Designing a Minibinder Against an SRPBCC Family Protein

The surface our binder covers is a largely hydrophobic patch, made of a helix and neighbouring loops and strands, with charged side chains around its edge. It belongs to an SRPBCC family protein from Bacteroidota. Every structure and every effect on binding here is inferred by computation, and none has been measured.

The target sequence is: MLKVESKIGTVRRSSTELFELLSNFENFIAYIPQDQVKDLWIEKDRCSFTVEGQKMEIVIIDKEPQNFIKFGSGEVSPFKFFFWIQMKEVDSYTTKIKLTMHLDIPLMAQPFVKGKLEKALNEMMERLSSM

We start from this helical, 94-residue minibinder: NEEEEIEEFAERFIEMFEEAGVDRIIEELRKSSGRNFINQLVALMMIVRMMMEELEDEEGDEEREELRERLEEIYRRLLEAIRRVLEEEEEEER

The predicted pose of the binder on its target:
Amino acid sequence: MLKVESKIGTVRRSSTELFELLSNFENFIAYIPQDQVKDLWIEKDRCSFTVEGQKMEIVIIDKEPQNFIKFGSGEVSPFKFFFWIQMKEVDSYTTKIKLTMHLDIPLMAQPFVKGKLEKALNEMMERLSSM
Amino acid sequence: NEEEEIEEFAERFIEMFEEAGVDRIIEELRKSSGRNFINQLVALMMIVRMMMEELEDEEGDEEREELRERLEEIYRRLLEAIRRVLEEEEEEER
């Protein structure tokens, strides 16, 4: 599997607040680029949509309050992946986070995807840091 | 990522398929993927499409146009392979 991590970021929120916010897909409706996806369906623990004719699904498959949230690809996605948000509270107002992606794609295609995935994770980290 | 890398990567990627034959590369993917073969084919097809789109960003570039055409052939063969696998699975489930 292709494995990529973001830089460690800092968010000006407690880990309790971050966990509540990030463990519910309904809190992300405003951040979804709705002009780029179709058939958007959002539940608390899962999200599905269509991109360029391919159904995608993201499911929370494990979580531990104030520590981490683990997402998986579900059954309808064309390829398997795992995504983690790891949290470590530094003080009552500040939490460090790290994003990790494991992506199961053909070895021959991984060099093309790696840099793009690294950029995407770091862009996501920037958005999280501004919460 | 740097744009000069996409043309070099695309050329090497395409040459791998042209030299070994698309059917042979698909068979090697089947052996390494096991139960995930169809998912790996779809992922590869989507990545080939992404490469083609990245090559379209340069207007009037004949080299990029040729690379896109060669990728289009690989894309069609991947789609055909996906269709065959799905037909075989339907027959086995009956």

The binder's third helix runs across the patch, touching the target's Pro78, Phe79, Ile105 and Phe112, while its first two helices help surround the target's Met108. Each variant is compared with the baseline, the best design so far. Swaps always name binder residues.

We begin with Arg49Met/Glu54Gln, which is predicted to bind far worse. In the baseline, Arg49 grazes the target's Glu52, and Glu54 forms a salt bridge with the target's Lys116. Both charges are now gone, but the variant has no reliable docked position, so we cannot tell which loss matters.

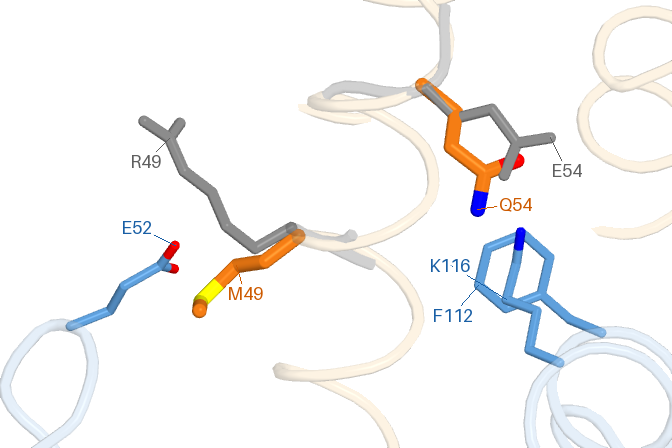
Arg49Met/Glu54Gln is laid onto the baseline's pose near the target's Glu52, Phe112 and Lys116, with old side chains gray, new ones orange and target residues blue. In every panel, a dashed line is a polar contact in that particular model; a bond that most other predictions lack is treated as absent in the text.

Ile25Phe/Gln40Lys is also predicted to be very harmful. Ile25 rests against the target's Met108, while Gln40 hydrogen bonds to the target's Asp104, backbone included, and lies along Ile105 and Pro106. A lysine might seem a natural partner for aspartate, yet this pair of swaps yields no trustworthy complex.

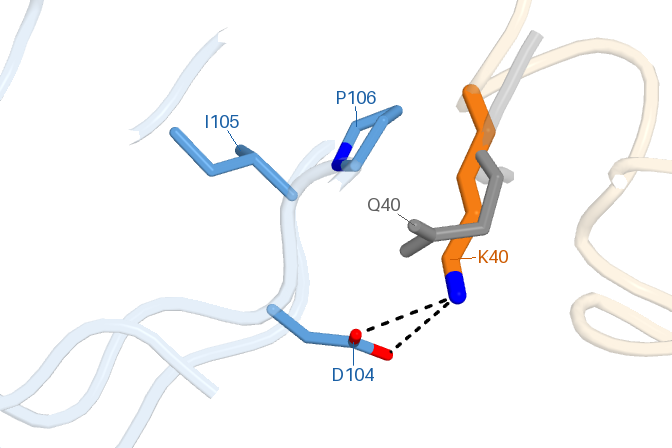
Gln40Lys is shown with the target's Asp104, Ile105 and Pro106.

With Asn36Ser/Met51Tyr, the prediction is a harmless change. Asn36 hardly reaches the target, and serine makes no lasting contact. Tyr51 keeps methionine's contact with the target's Phe112, hydrogen bonds to that residue's backbone and reaches Lys116. Meanwhile the binder's first helix trades some contacts for others, which may offset the gain. The baseline stays.

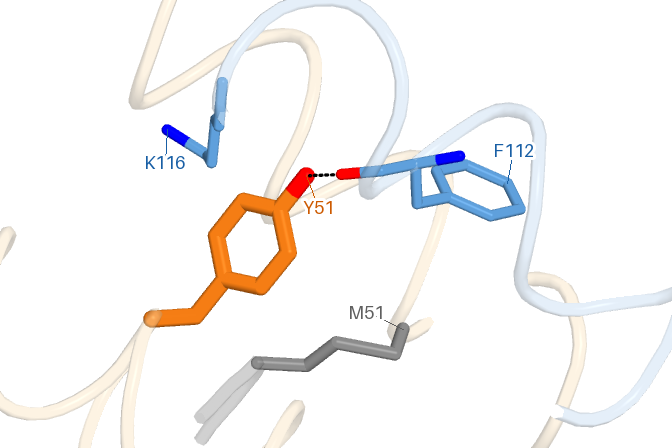
Met51Tyr is shown with the target's Phe112 and Lys116.

Next, Ala10Ile/Glu54Ser is predicted to bind better. Ala10 had no stable contact, whereas the larger isoleucine reaches the target's Phe112. Ser54 gives up the salt bridge to the target's Lys116 and only brushes the surface, so that bridge appears dispensable. Covering more of an aromatic ring is a plausible source of the gain, though the swaps are not tested separately. Both are carried into the new baseline.

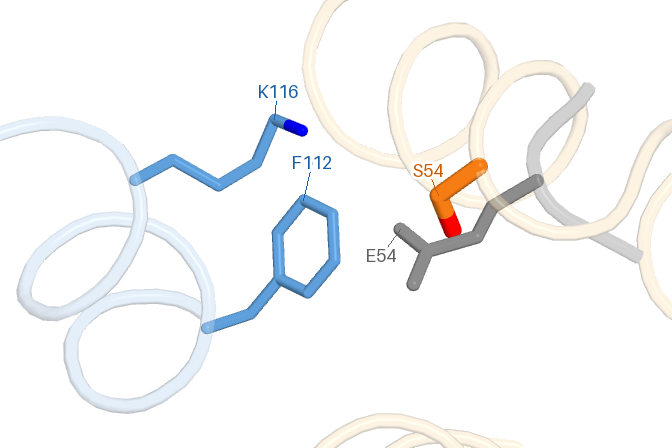
Glu54Ser is shown with the target's Phe112 and Lys116.

For Leu44Ile/Met46Gln, predicted binding is much worse. Leu44 touches the target's Pro106 and Met108, but isoleucine, branching closer to the backbone, keeps only Met108. Gln46 holds on to the target's Phe79 and loses methionine's contact with Gln54, and the binder's Asn39 leaves the target's Pro78. Thinner packing probably explains the drop.

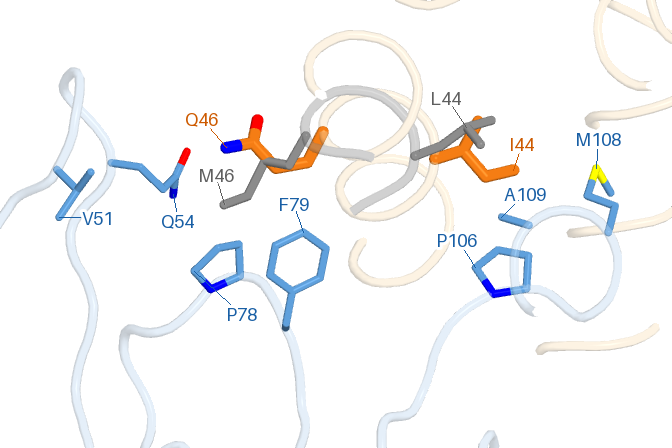
Leu44Ile/Met46Gln is shown among the target's Val51, Gln54, Pro78, Phe79, Pro106, Met108 and Ala109.

Leu29His/Met50Leu is predicted to do serious harm. Position 29 still meets the target's Pro106, and position 50 still meets Phe112, so the contacts alone do not explain it. A polar ring may suit proline less well than leucine does, or methionine's flexibility may be missed.

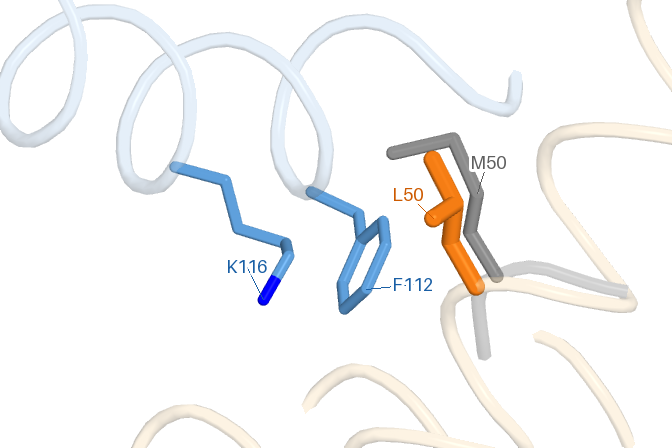
Met50Leu is shown with the target's Phe112 and Lys116.

Asn36Arg/Gln40Tyr is predicted to bind about as well as the baseline. Arginine extends from the binder's loop to form a salt bridge with the target's Asp104, which asparagine only grazed. Tyr40 still lies on the target's Ile105 and Pro106, but hydrogen bonds to the Asp104 side chain instead of its backbone. A gain and a loss may be cancelling, and neither swap is kept from this variant.

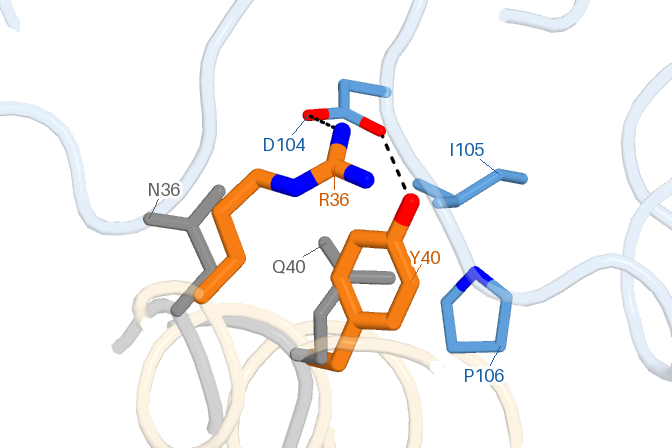
Asn36Arg/Gln40Tyr is shown with the target's Asp104, Ile105 and Pro106.

Now take Asn39Ile/Ile47Leu, predicted to bind far worse. Asn39 sits against the target's Pro78, and Ile47 nestles among its Ile105, Ala109, Phe112 and Val113. The variant cannot be placed with confidence. Leucine is as hydrophobic as isoleucine, so if position 47 is responsible, shape is the likely issue, but burying the polar edge at Asn39 under an isoleucine could also be to blame.

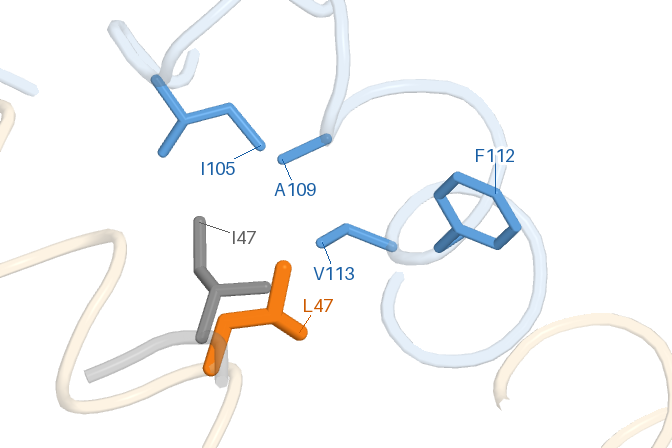
Ile47Leu is shown with the target's Ile105, Ala109, Phe112 and Val113.

Ile47Gln/Met51Ile is likewise predicted to be strongly harmful, and its docking is uncertain. In the baseline both positions touch the target's Phe112. Glutamine would bring an amide into the nonpolar hollow that Ile47 fills, a likely cost, while isoleucine at 51 has less reach than methionine.

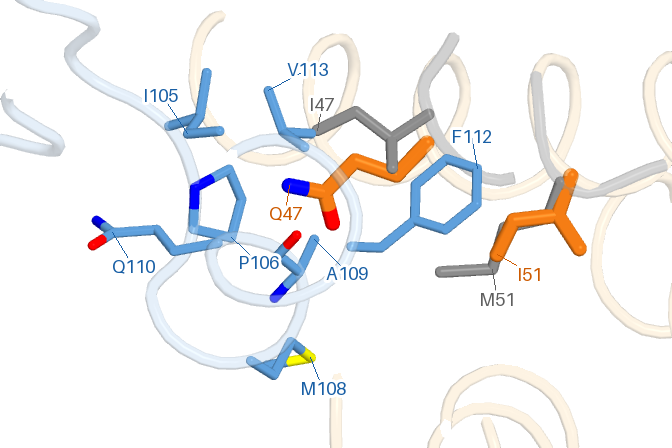
Ile47Gln/Met51Ile is laid onto the baseline's pose beside the target's Ile105, Pro106, Met108, Ala109, Gln110, Phe112 and Val113.

The prediction for Ile25Val/Leu44Pro is much worse binding, again without a dependable pose. Both original residues help enclose the target's Met108. Valine shortens one of them, and proline, which lacks a backbone amide hydrogen, probably disrupts the binder's third helix.

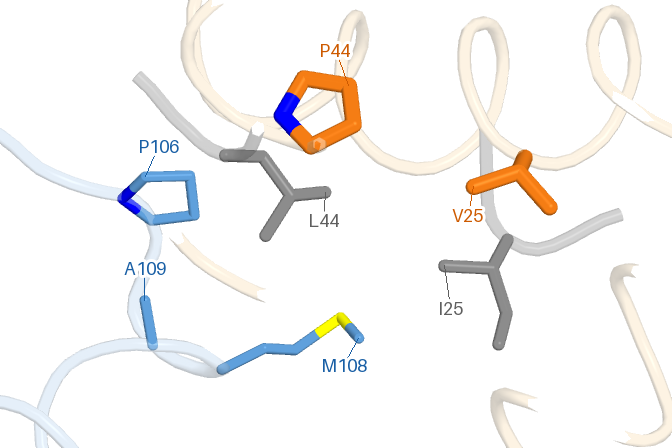
Ile25Val/Leu44Pro is shown with the target's Pro106, Met108 and Ala109.

Asn36Arg/Glu53Arg is predicted to be helpful. Arg36 again bridges to the target's Asp104, this time with Gln40 in place. Glu53 had sat close to the target's Glu52, negative against negative, and arginine turns that repulsion into a salt bridge. Both swaps complement acidic residues on the rim, though we cannot divide the credit. This variant becomes the baseline.

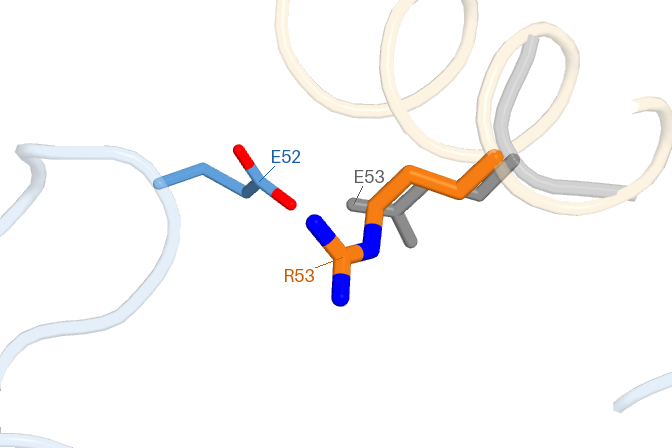
Glu53Arg is shown with the target's Glu52.

Against it, Leu29Phe/Gln40His is predicted to bind far worse. Phe29 keeps the target's Pro106 and adds Met108, but the binder's Leu44 loses Pro106 and its Phe13 loses Ala109, suggesting crowding. His40 hydrogen bonds to the target's Asp104 side chain, while giving up glutamine's backbone bond and its contact with Ile105.

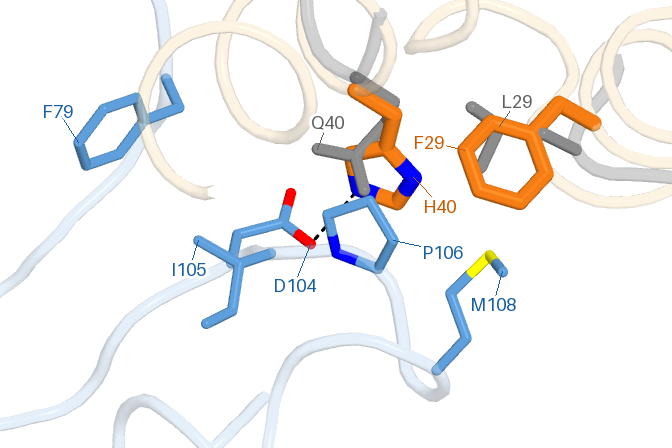
Leu29Phe/Gln40His is shown with the target's Phe79, Asp104, Ile105, Pro106 and Met108.

Leu29Phe/Met46Ile is predicted to be harmful too, though less severely. Ile46 touches the target's Gln54 just as methionine does. Phe29 again adds the target's Met108, and the binder's Phe13 again parts from Ala109. That repeat suggests the ring displaces a neighbour, and the larger drop with His40 hints that Gln40 is worth keeping.

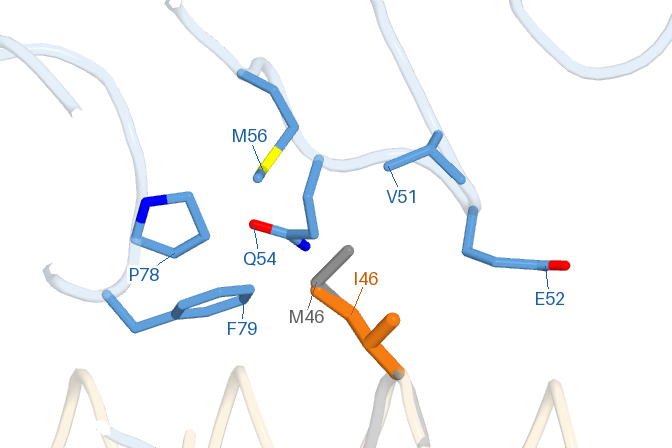
Met46Ile is shown with the target's Val51, Glu52, Gln54, Met56, Pro78 and Phe79.

With Phe9Asp/Ile47Thr, the design is predicted to bind worse. Asp9 keeps the target's Phe112 but loses the contact phenylalanine made with Pro111. Thr47 keeps the target's Ala109 and Phe112 but falls short of Ile105 and Val113. Smaller, polar side chains seem to leave this oily surface poorly covered, and a new hydrogen bond from the binder's Ser54 to Lys116 does not compensate.

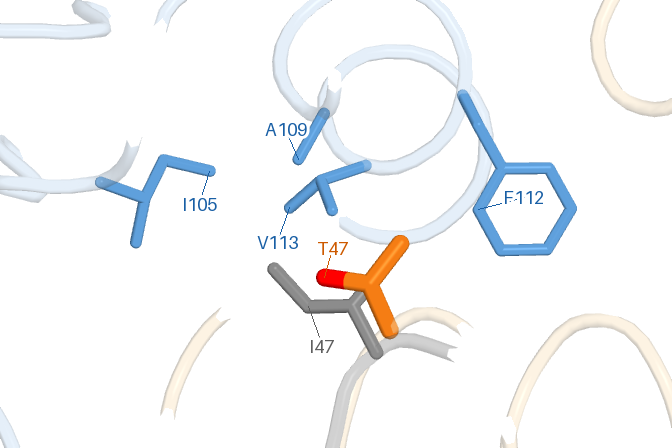
Ile47Thr is shown with the target's Ile105, Ala109, Phe112 and Val113.

Leu29Trp/Gln40Met brings a prediction of much worse binding. Tryptophan spans the target's Pro106 and Met108, while the binder's Leu44 loses Met108, another hint of crowding. Met40 preserves the packing against the target's Ile105 and Pro106 but cannot donate glutamine's hydrogen bond to the Asp104 backbone.

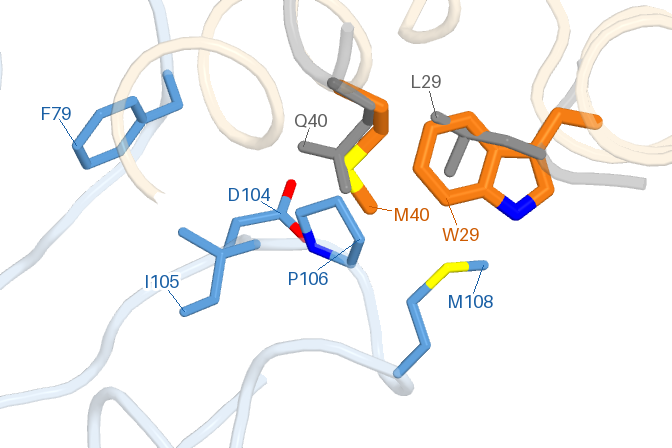
Leu29Trp/Gln40Met is shown with the target's Phe79, Asp104, Ile105, Pro106 and Met108.

Gln40Leu/Met50Phe is predicted to be very harmful. Leu40 lies against the target's Asp104, Ile105 and Pro106 with no hydrogen bond, and Phe50 adds Lys116 to methionine's contact with Phe112. Elsewhere, the binder's Ile25 and Leu44 both leave the target's Met108, and its Asn39 loses a hydrogen bond to the Pro78 backbone. The new contacts seem to come at the expense of the overall fit.

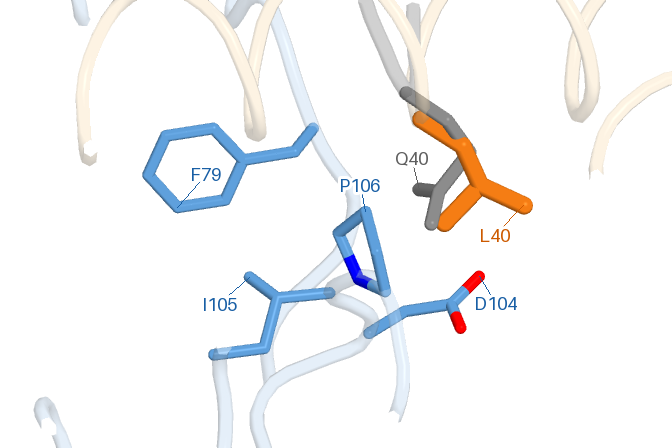
Gln40Leu is shown with the target's Phe79, Asp104, Ile105 and Pro106.

The best design overall is therefore Ala10Ile/Asn36Arg/Glu53Arg/Glu54Ser. It is predicted to bind far better than the starting design, with a confidently modelled interface.

Its sequence is: NEEEEIEEFIERFIEMFEEAGVDRIIEELRKSSGRRFINQLVALMMIVRMMMRSLEDEEGDEEREELRERLEEIYRRLLEAIRRVLEEEEEEER

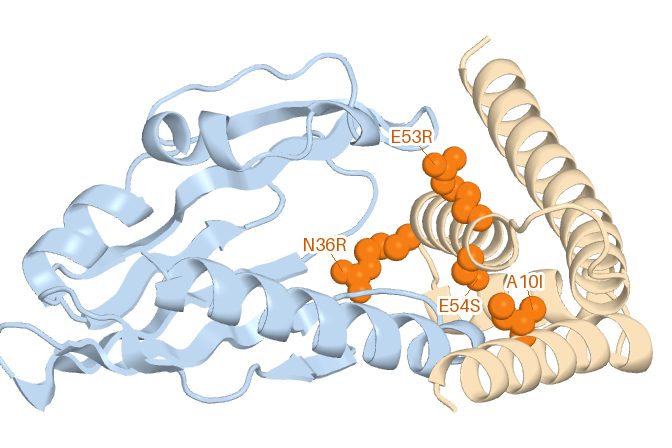
The final complex is shown with the target pale blue, the binder pale orange and the side chains that differ from the start as orange spheres.

So what does this target want? Remembering that the swaps all come in pairs, the predictions favor a closely fitted hydrophobic centre. The binder's Ile6, Phe9, Ile10, Met50 and Met51 cover the target's Phe112, with Ile47 filling the hollow beside it. The binder's Phe13, Met16, Phe17, Ile25 and Leu44 enclose the target's Met108, and Leu29 rests on Pro106.

At the rim, the predictions favor arginines at binder positions 36, 49 and 53, facing the target's Asp104 and Glu52. They also favor Asn39 and Gln40, whose amides bond to the target's backbone, with Met46 alongside, while a small serine suffices at 54. They argue against an acid facing the target's Glu52, rings at 29, any replacement tried for Ile47, proline in the third helix, and a side chain at 40 that cannot hydrogen bond.